The target is an OST-HTH/LOTUS domain-containing protein from Micrococcales, and the sequence used here may represent a single domain of it. Its binding site is a helical surface rich in basic side chains, bordered by loops and short strands that contribute acidic and hydrophobic groups.

Target sequence: MDEPSGAVVFSDEAVEDPQEIASRLLQRALQLGDRGNGDWLHSSAVKTHTRRMDPSVSEKALGFKSFSDFLEANSIIAQLEETGHEHLVRSAD

The starting design is a helical minibinder of 85 residues: SPLTKAQRAAAFSLEDDYDYIEEGRETVEADPENVSDSMKLLLEDFEEILEELKESPAVRGNADLRRMRAEAMRLLRAVMRRAGV

Computed backbone of the complex, before any changes:
Amino acid sequence: MDEPSGAVVFSDEAVEDPQEIASRLLQRALQLGDRGNGDWLHSSAVKTHTRRMDPSVSEKALGFKSFSDFLEANSIIAQLEETGHEHLVRSAD
Amino acid sequence: SPLTKAQRAAAFSLEDDYDYIEEGRETVEADPENVSDSMKLLLEDFEEILEELKESPAVRGNADLRRMRAEAMRLLRAVMRRAGV
């Protein structure tokens, strides 16, 4: 009971955009997957990393039909390459 | 013979999946009667992820990768059963 009130409560980041949360999670997942030389990751690995870090965040909750659509919406963060029905991903830098 | 770019990526994915499922096993085994909802959701997500990898052309085209996925799936199902999922 150390914080008196007032209008101060809403200046905190108590309300964050779910898209921004998911984008930060994606950036972190790409960092965890980058074991060297910026090798390509399978999109399922990136999905695995996001689920491990925060199971409550999902592309479907954000309105995307697929994880690939989510990756495409975050092209500033993630470079997506479709090679022979595979979806490969790496950090866009 | 070397793996293709897609096969290398799938191999790393399967190694990570196995490691994460093993961490889940350790957590579940520590207190199997009190497995959290978060852990149960994570186990269900791994099942979906491994089922998606079953259809990956990279995985289907390589016997070692098929074996790795099958091993990860067997471990996962054992952990899910232990956790009551």

The binder's first two helices meet the target helix that carries Ser44, Lys47, Thr48, His49, Arg51 and Arg52. The beginning of its third helix lies against target His85 and Glu86. Each mutant is compared with the template, meaning the best design up to that point. All structures, and all gains, losses and ties, are computed rather than measured.

The substitution A10G, in the binder's first helix, is predicted to diminish binding. Ala10 only grazes target His42, and the mutant cannot be placed on the target with confidence. So small a contact hardly explains the loss, which may instead reflect the tendency of glycine to destabilize helices.

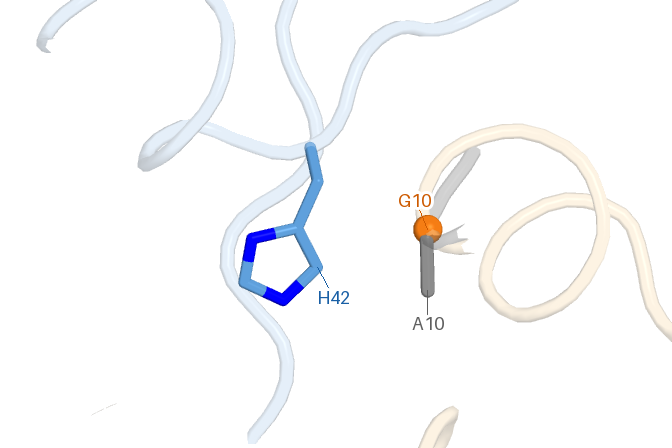
A10G is overlaid on the template's pose near target His42, with the old side chain in gray, the new residue in orange and the target in blue. Here and below, any dashes link polar atoms that lie close in one sampled model; the text counts only contacts that most of the models share.

With F12Q, in the same helix, predicted binding is improved. Phe12 has no stable partner on the target, whereas glutamine brushes target Arg35. A polar amide may suit this charged edge better than an unengaged aromatic ring, although the contact is too light to settle the matter. This mutant becomes the template.

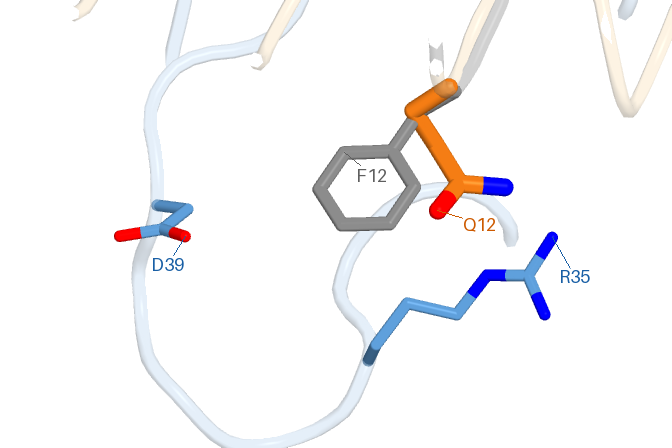
F12Q is shown with target Arg35 and Asp39.

The mutant E23M ranks worse. Farther along the first helix, Glu23 forms a salt bridge with target Arg52. Methionine has comparable reach but no charge, so loss of the ion pair is the likely cause. The mutant's own binding geometry is uncertain.

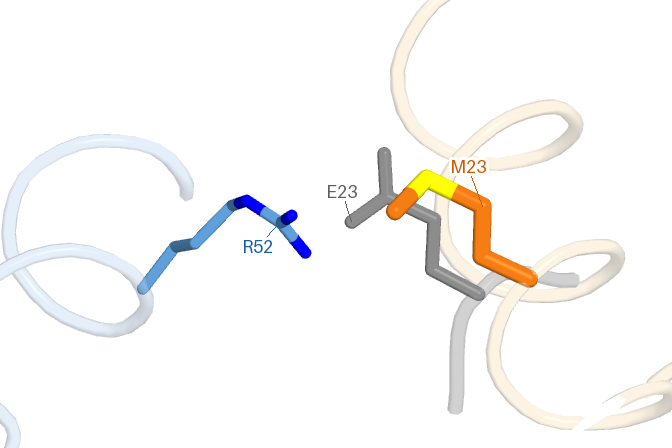
E23M is shown with target Arg52.

L53S, in the second helix, is expected to reduce affinity sharply. Leu53 rests against target His42 and Ser44, and with serine no reliable complex emerges. A small hydroxyl-bearing side chain probably cannot fill the space that leucine occupies.

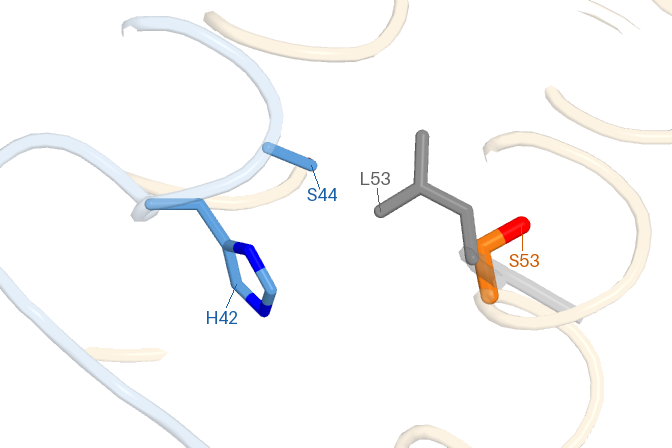
L53S appears beside target His42 and Ser44.

Predicted binding is also greatly reduced by Y20D. From the first helix, Tyr20 lies across target Thr48, His49 and Arg52 and makes a hydrogen bond to the histidine. Aspartate might seem a good partner for the arginine, but it yields no dependable pose, suggesting that charge cannot replace the ring's broad surface and the hydroxyl's reach.

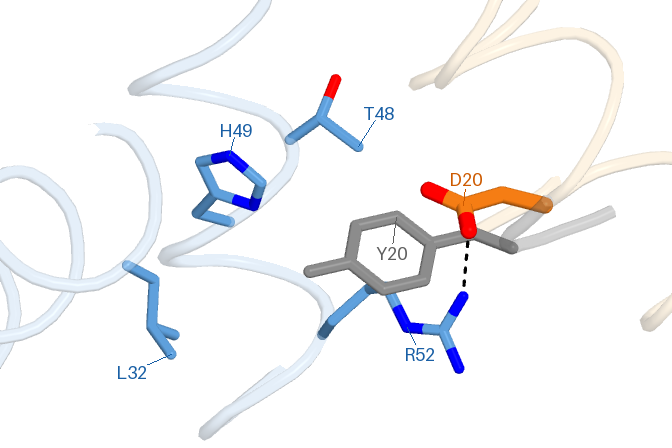
Y20D is drawn with target Leu32, Thr48, His49 and Arg52.

P57L, at the start of the third helix, ranks far worse. In the template, Pro57 sits against target Glu86; where leucine would sit is unresolved. Proline restricts the backbone and is well suited to the first turn of a helix, so it may position the neighboring binder residues that hydrogen-bond to this glutamate.

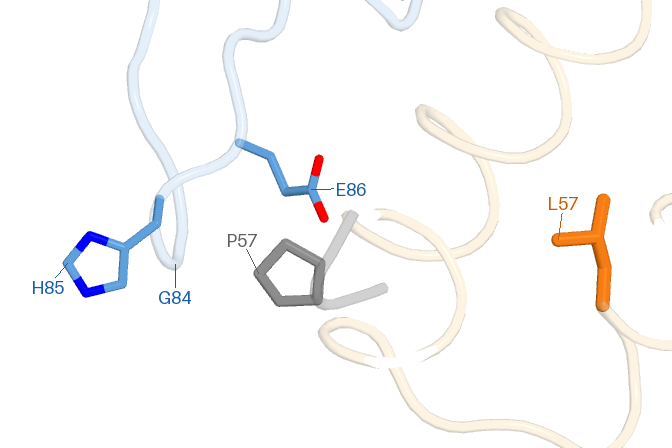
P57L is overlaid on the template's pose beside target Gly84, His85 and Glu86.

Together, K5F and S56H are predicted to diminish binding severely. Lys5, in the first helix, lies along target Trp40 and Leu88 and pairs its charge with target Glu81. Binder Ser56, in the loop before the third helix, hydrogen-bonds to target Glu86. Phenylalanine cannot form the salt bridge, and histidine may be too bulky to reproduce the serine's bond. The double mutant has no well-defined placement, and the loss cannot be assigned to either substitution alone.

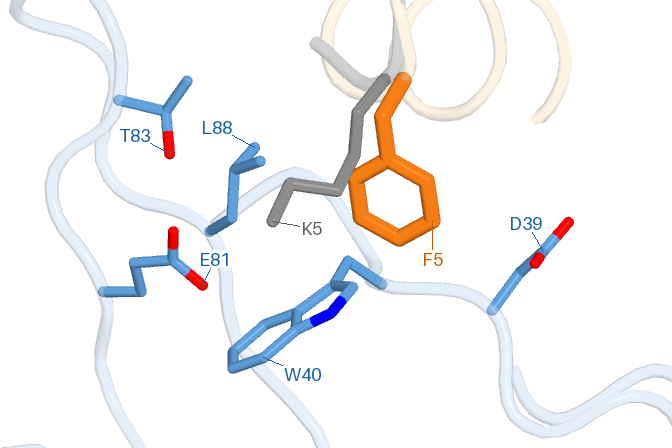
K5F is overlaid on the template's pose with target Asp39, Trp40, Glu81, Thr83 and Leu88.

For A58R, in the third helix, predicted binding is much reduced. Ala58 hydrogen-bonds to target Glu86 through its backbone, which arginine could in principle also do, so that contact alone does not explain the result. The large side chain may crowd this close approach, but the modelled complex is too uncertain to confirm it.

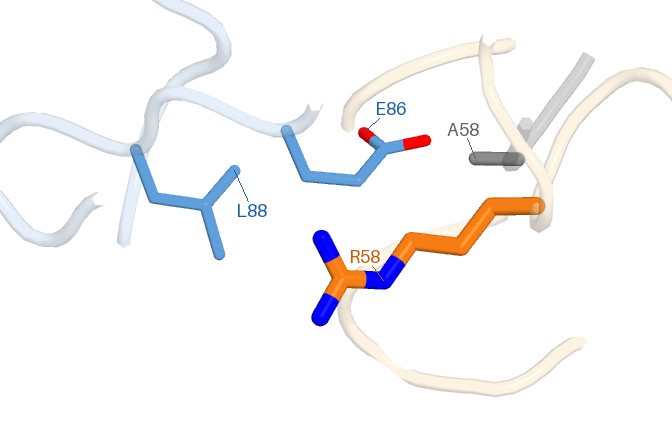
A58R is shown with target Glu86 and Leu88.

Y20Q is expected to reduce affinity. Glutamine can form hydrogen bonds, but it lacks the flat ring that Tyr20 spreads over target Thr48, His49 and Arg52, and no convincing pose results. The penalty is smaller than with aspartate, perhaps because a longer, neutral side chain is easier to accommodate. Both results point to a need for the aromatic surface.

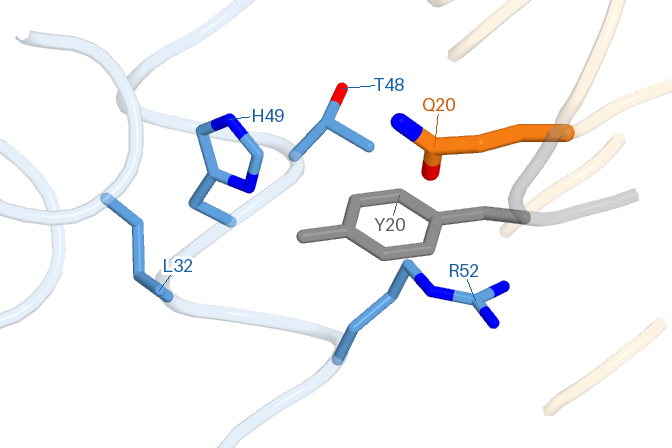
Y20Q is drawn with target Leu32, Thr48, His49 and Arg52.

The mutant L53A ranks far worse. Trimming the side chain that meets target His42 and Ser44 again leaves the binder without a trustworthy placement. Because alanine is nonpolar and favors helices, the fault it shares with serine is most plausibly a lack of bulk.

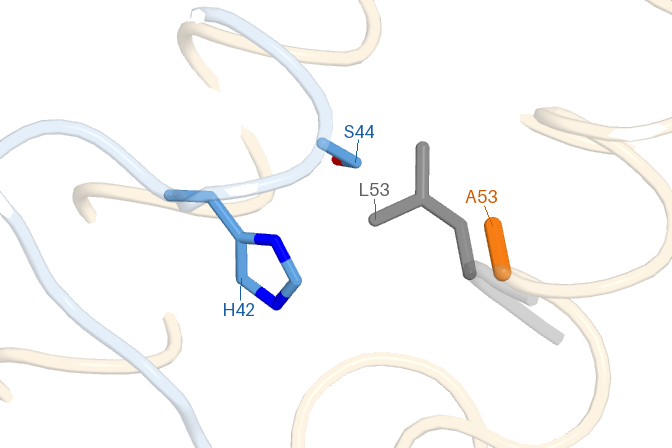
L53A appears beside target His42 and Ser44.

E48H, in the second helix, is predicted to diminish binding. In the template, binder Glu48 forms a salt bridge with target Lys47. The mutant's contacts cannot be established, but a mostly neutral histidine is presumably a poorer partner for this basic patch.

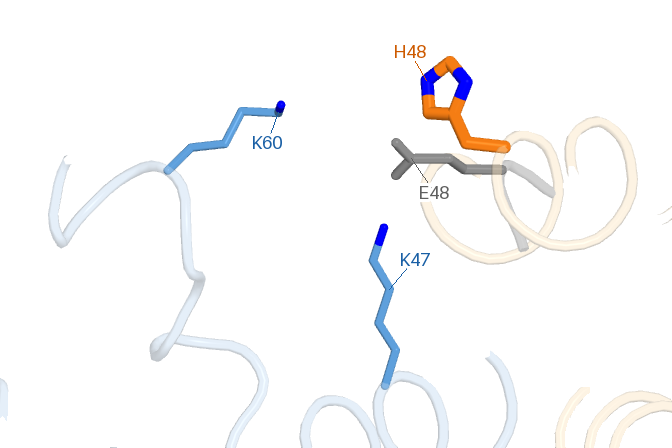
E48H is shown with target Lys47 and Lys60.

D16V, in the first helix, is predicted to boost binding strongly. Asp16 forms a salt bridge with target Arg35 and both touches and hydrogen-bonds to target His49. Valine gives up the polar bonds and nestles against target Thr48 and His49, while binder Pro57 gains contact with target His85. The likely explanation is that a carboxylate here pays more to shed its water than its bonds return, whereas valine extends the nonpolar surface beside binder Tyr20. The template now carries F12Q and D16V.

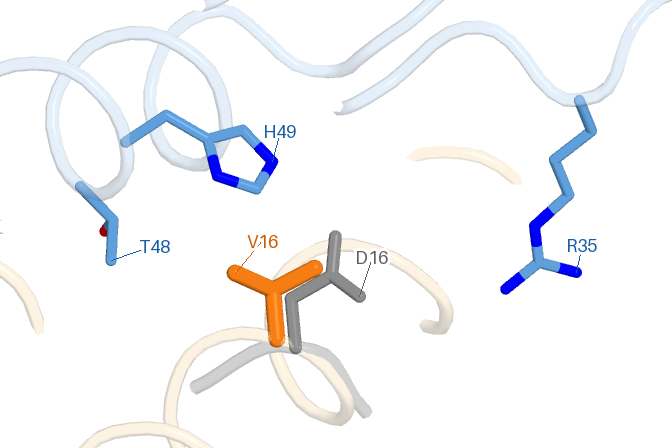
D16V is drawn with target Arg35, Thr48 and His49.

The pair D17A and F46Y is expected to enhance affinity. Both positions face target Thr48, from the first and second helices respectively. The hydrogen bond from Asp17 gives way to a glancing alanine contact, and tyrosine preserves the packing of Phe46. Binder Glu48 also regains its salt bridge with target Lys47. Removing another carboxylate near the threonine may help, but neither substitution is tested alone. Both are carried into the template.

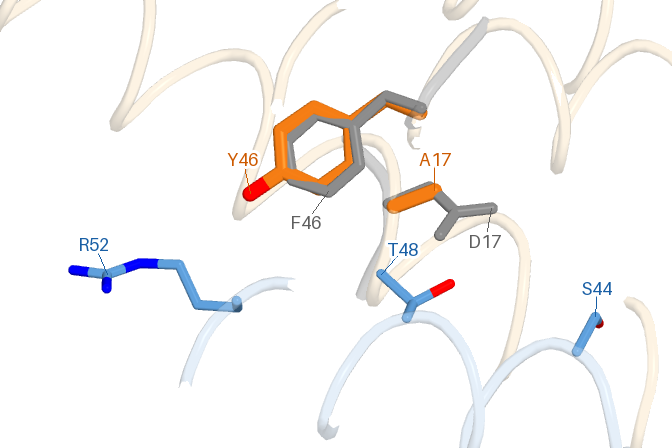
F46Y and D17A are shown with target Ser44, Thr48 and Arg52.

With S13A and D45N, predicted binding is essentially unchanged. In the first helix, Ser13 hydrogen-bonds to target Ser44 and the backbone of target Ala45; alanine loses these bonds but fits against both residues and target His42. In the second helix, asparagine replaces the salt bridge from Asp45 to target Arg51 with a hydrogen bond, and adds another to the backbone of target Pro55. Binder Leu41 now reaches target Pro55 and Ser56, binder Leu42 shifts from target Arg51 to Pro55, and binder Glu48 loses a salt bridge with target Lys60. The gains and losses appear to cancel, and the template is retained.

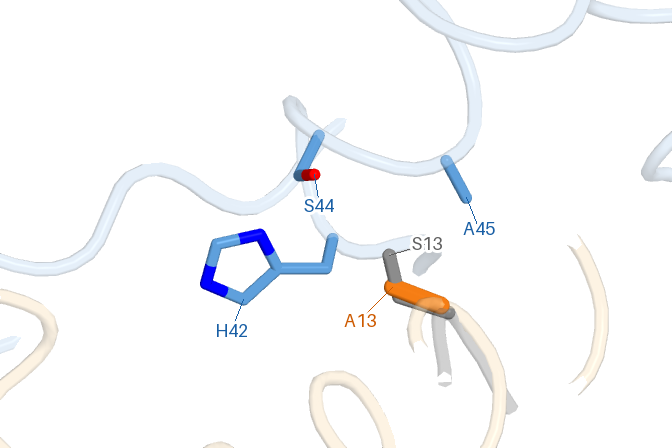
S13A is drawn with target His42, Ser44 and Ala45.

A10L ranks about level with the template. Where alanine only skims target His42, leucine presses against both that residue and target Glu86. However, binder Glu48 loses its salt bridge with target Lys47, and binder Pro57 no longer rests on target Glu86, which may offset the added packing. The substitution is not kept.

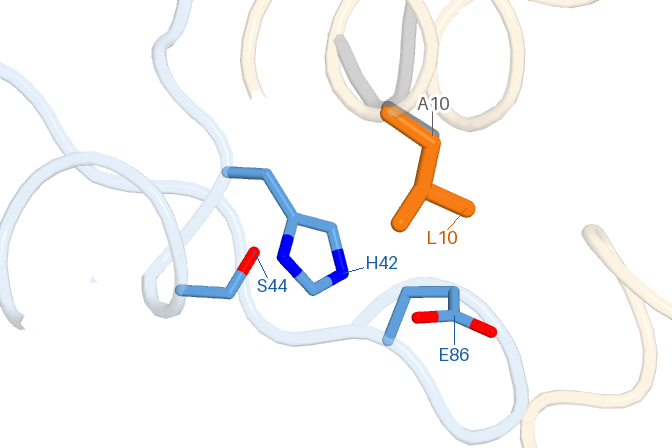
A10L is shown with target His42, Ser44 and Glu86.

S38T, in the second helix, is expected to leave affinity much the same. Threonine turns a marginal contact with target Pro55 into a fuller one, and binder Leu42 also reaches that proline. Extra contact at this rim seems to add little, and Ser38 stays.

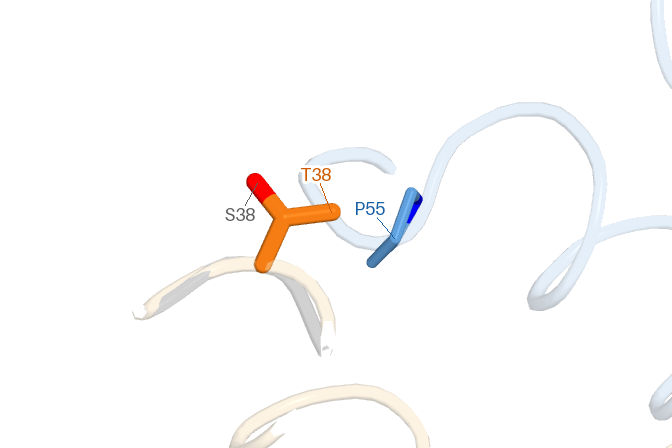
S38T appears beside target Pro55.

The best design overall carries F12Q, D16V, D17A and F46Y. It ranks far better than the starting design, and its interface is predicted with confidence. In this complex, binder Gln12 lies against target Arg35 and hydrogen-bonds to the backbone of target Gly33.

Its sequence is: SPLTKAQRAAAQSLEVAYDYIEEGRETVEADPENVSDSMKLLLEDYEEILEELKESPAVRGNADLRRMRAEAMRLLRAVMRRAGV

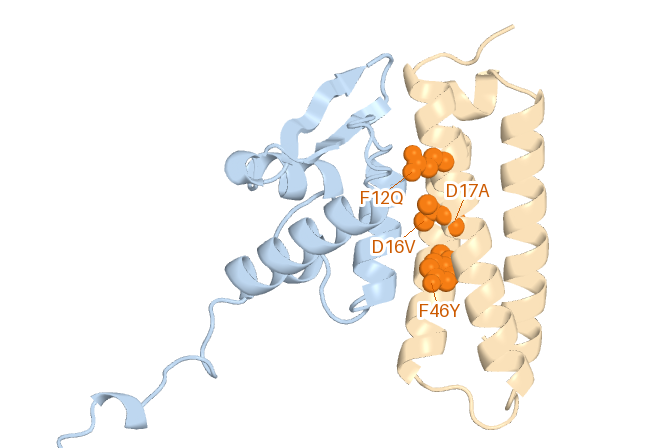
The whole final complex shows the target in pale blue and the binder in pale orange, with side chains that differ from the start as orange spheres.

The predictions favor a binder that covers target Thr48 and His49 with uncharged side chains: a compact hydrophobic residue at binder position 16, tyrosine at 20, and alanine at 17 paired with tyrosine at 46. They also favor the bulk of leucine at 53, against target Ser44. Acidic groups suit the surrounding basic residues, with binder Glu23 facing target Arg52 and binder Glu48 facing target Lys47 and Lys60, while glutamine is preferred to phenylalanine at 12. Near target Glu86, the models favor keeping binder Pro57 and a small residue at 58, along with binder Lys5 and Ser56, for which the evidence is only joint.

The changes to avoid, on these predictions, are shrinking binder positions 20 or 53, neutralizing the glutamates at 23 or 48, placing bulky side chains at the start of the third helix, and putting glycine at 10. Although the site is basic, aspartate is disfavored at 16 and 20, where close packing appears to count for more than complementary charge.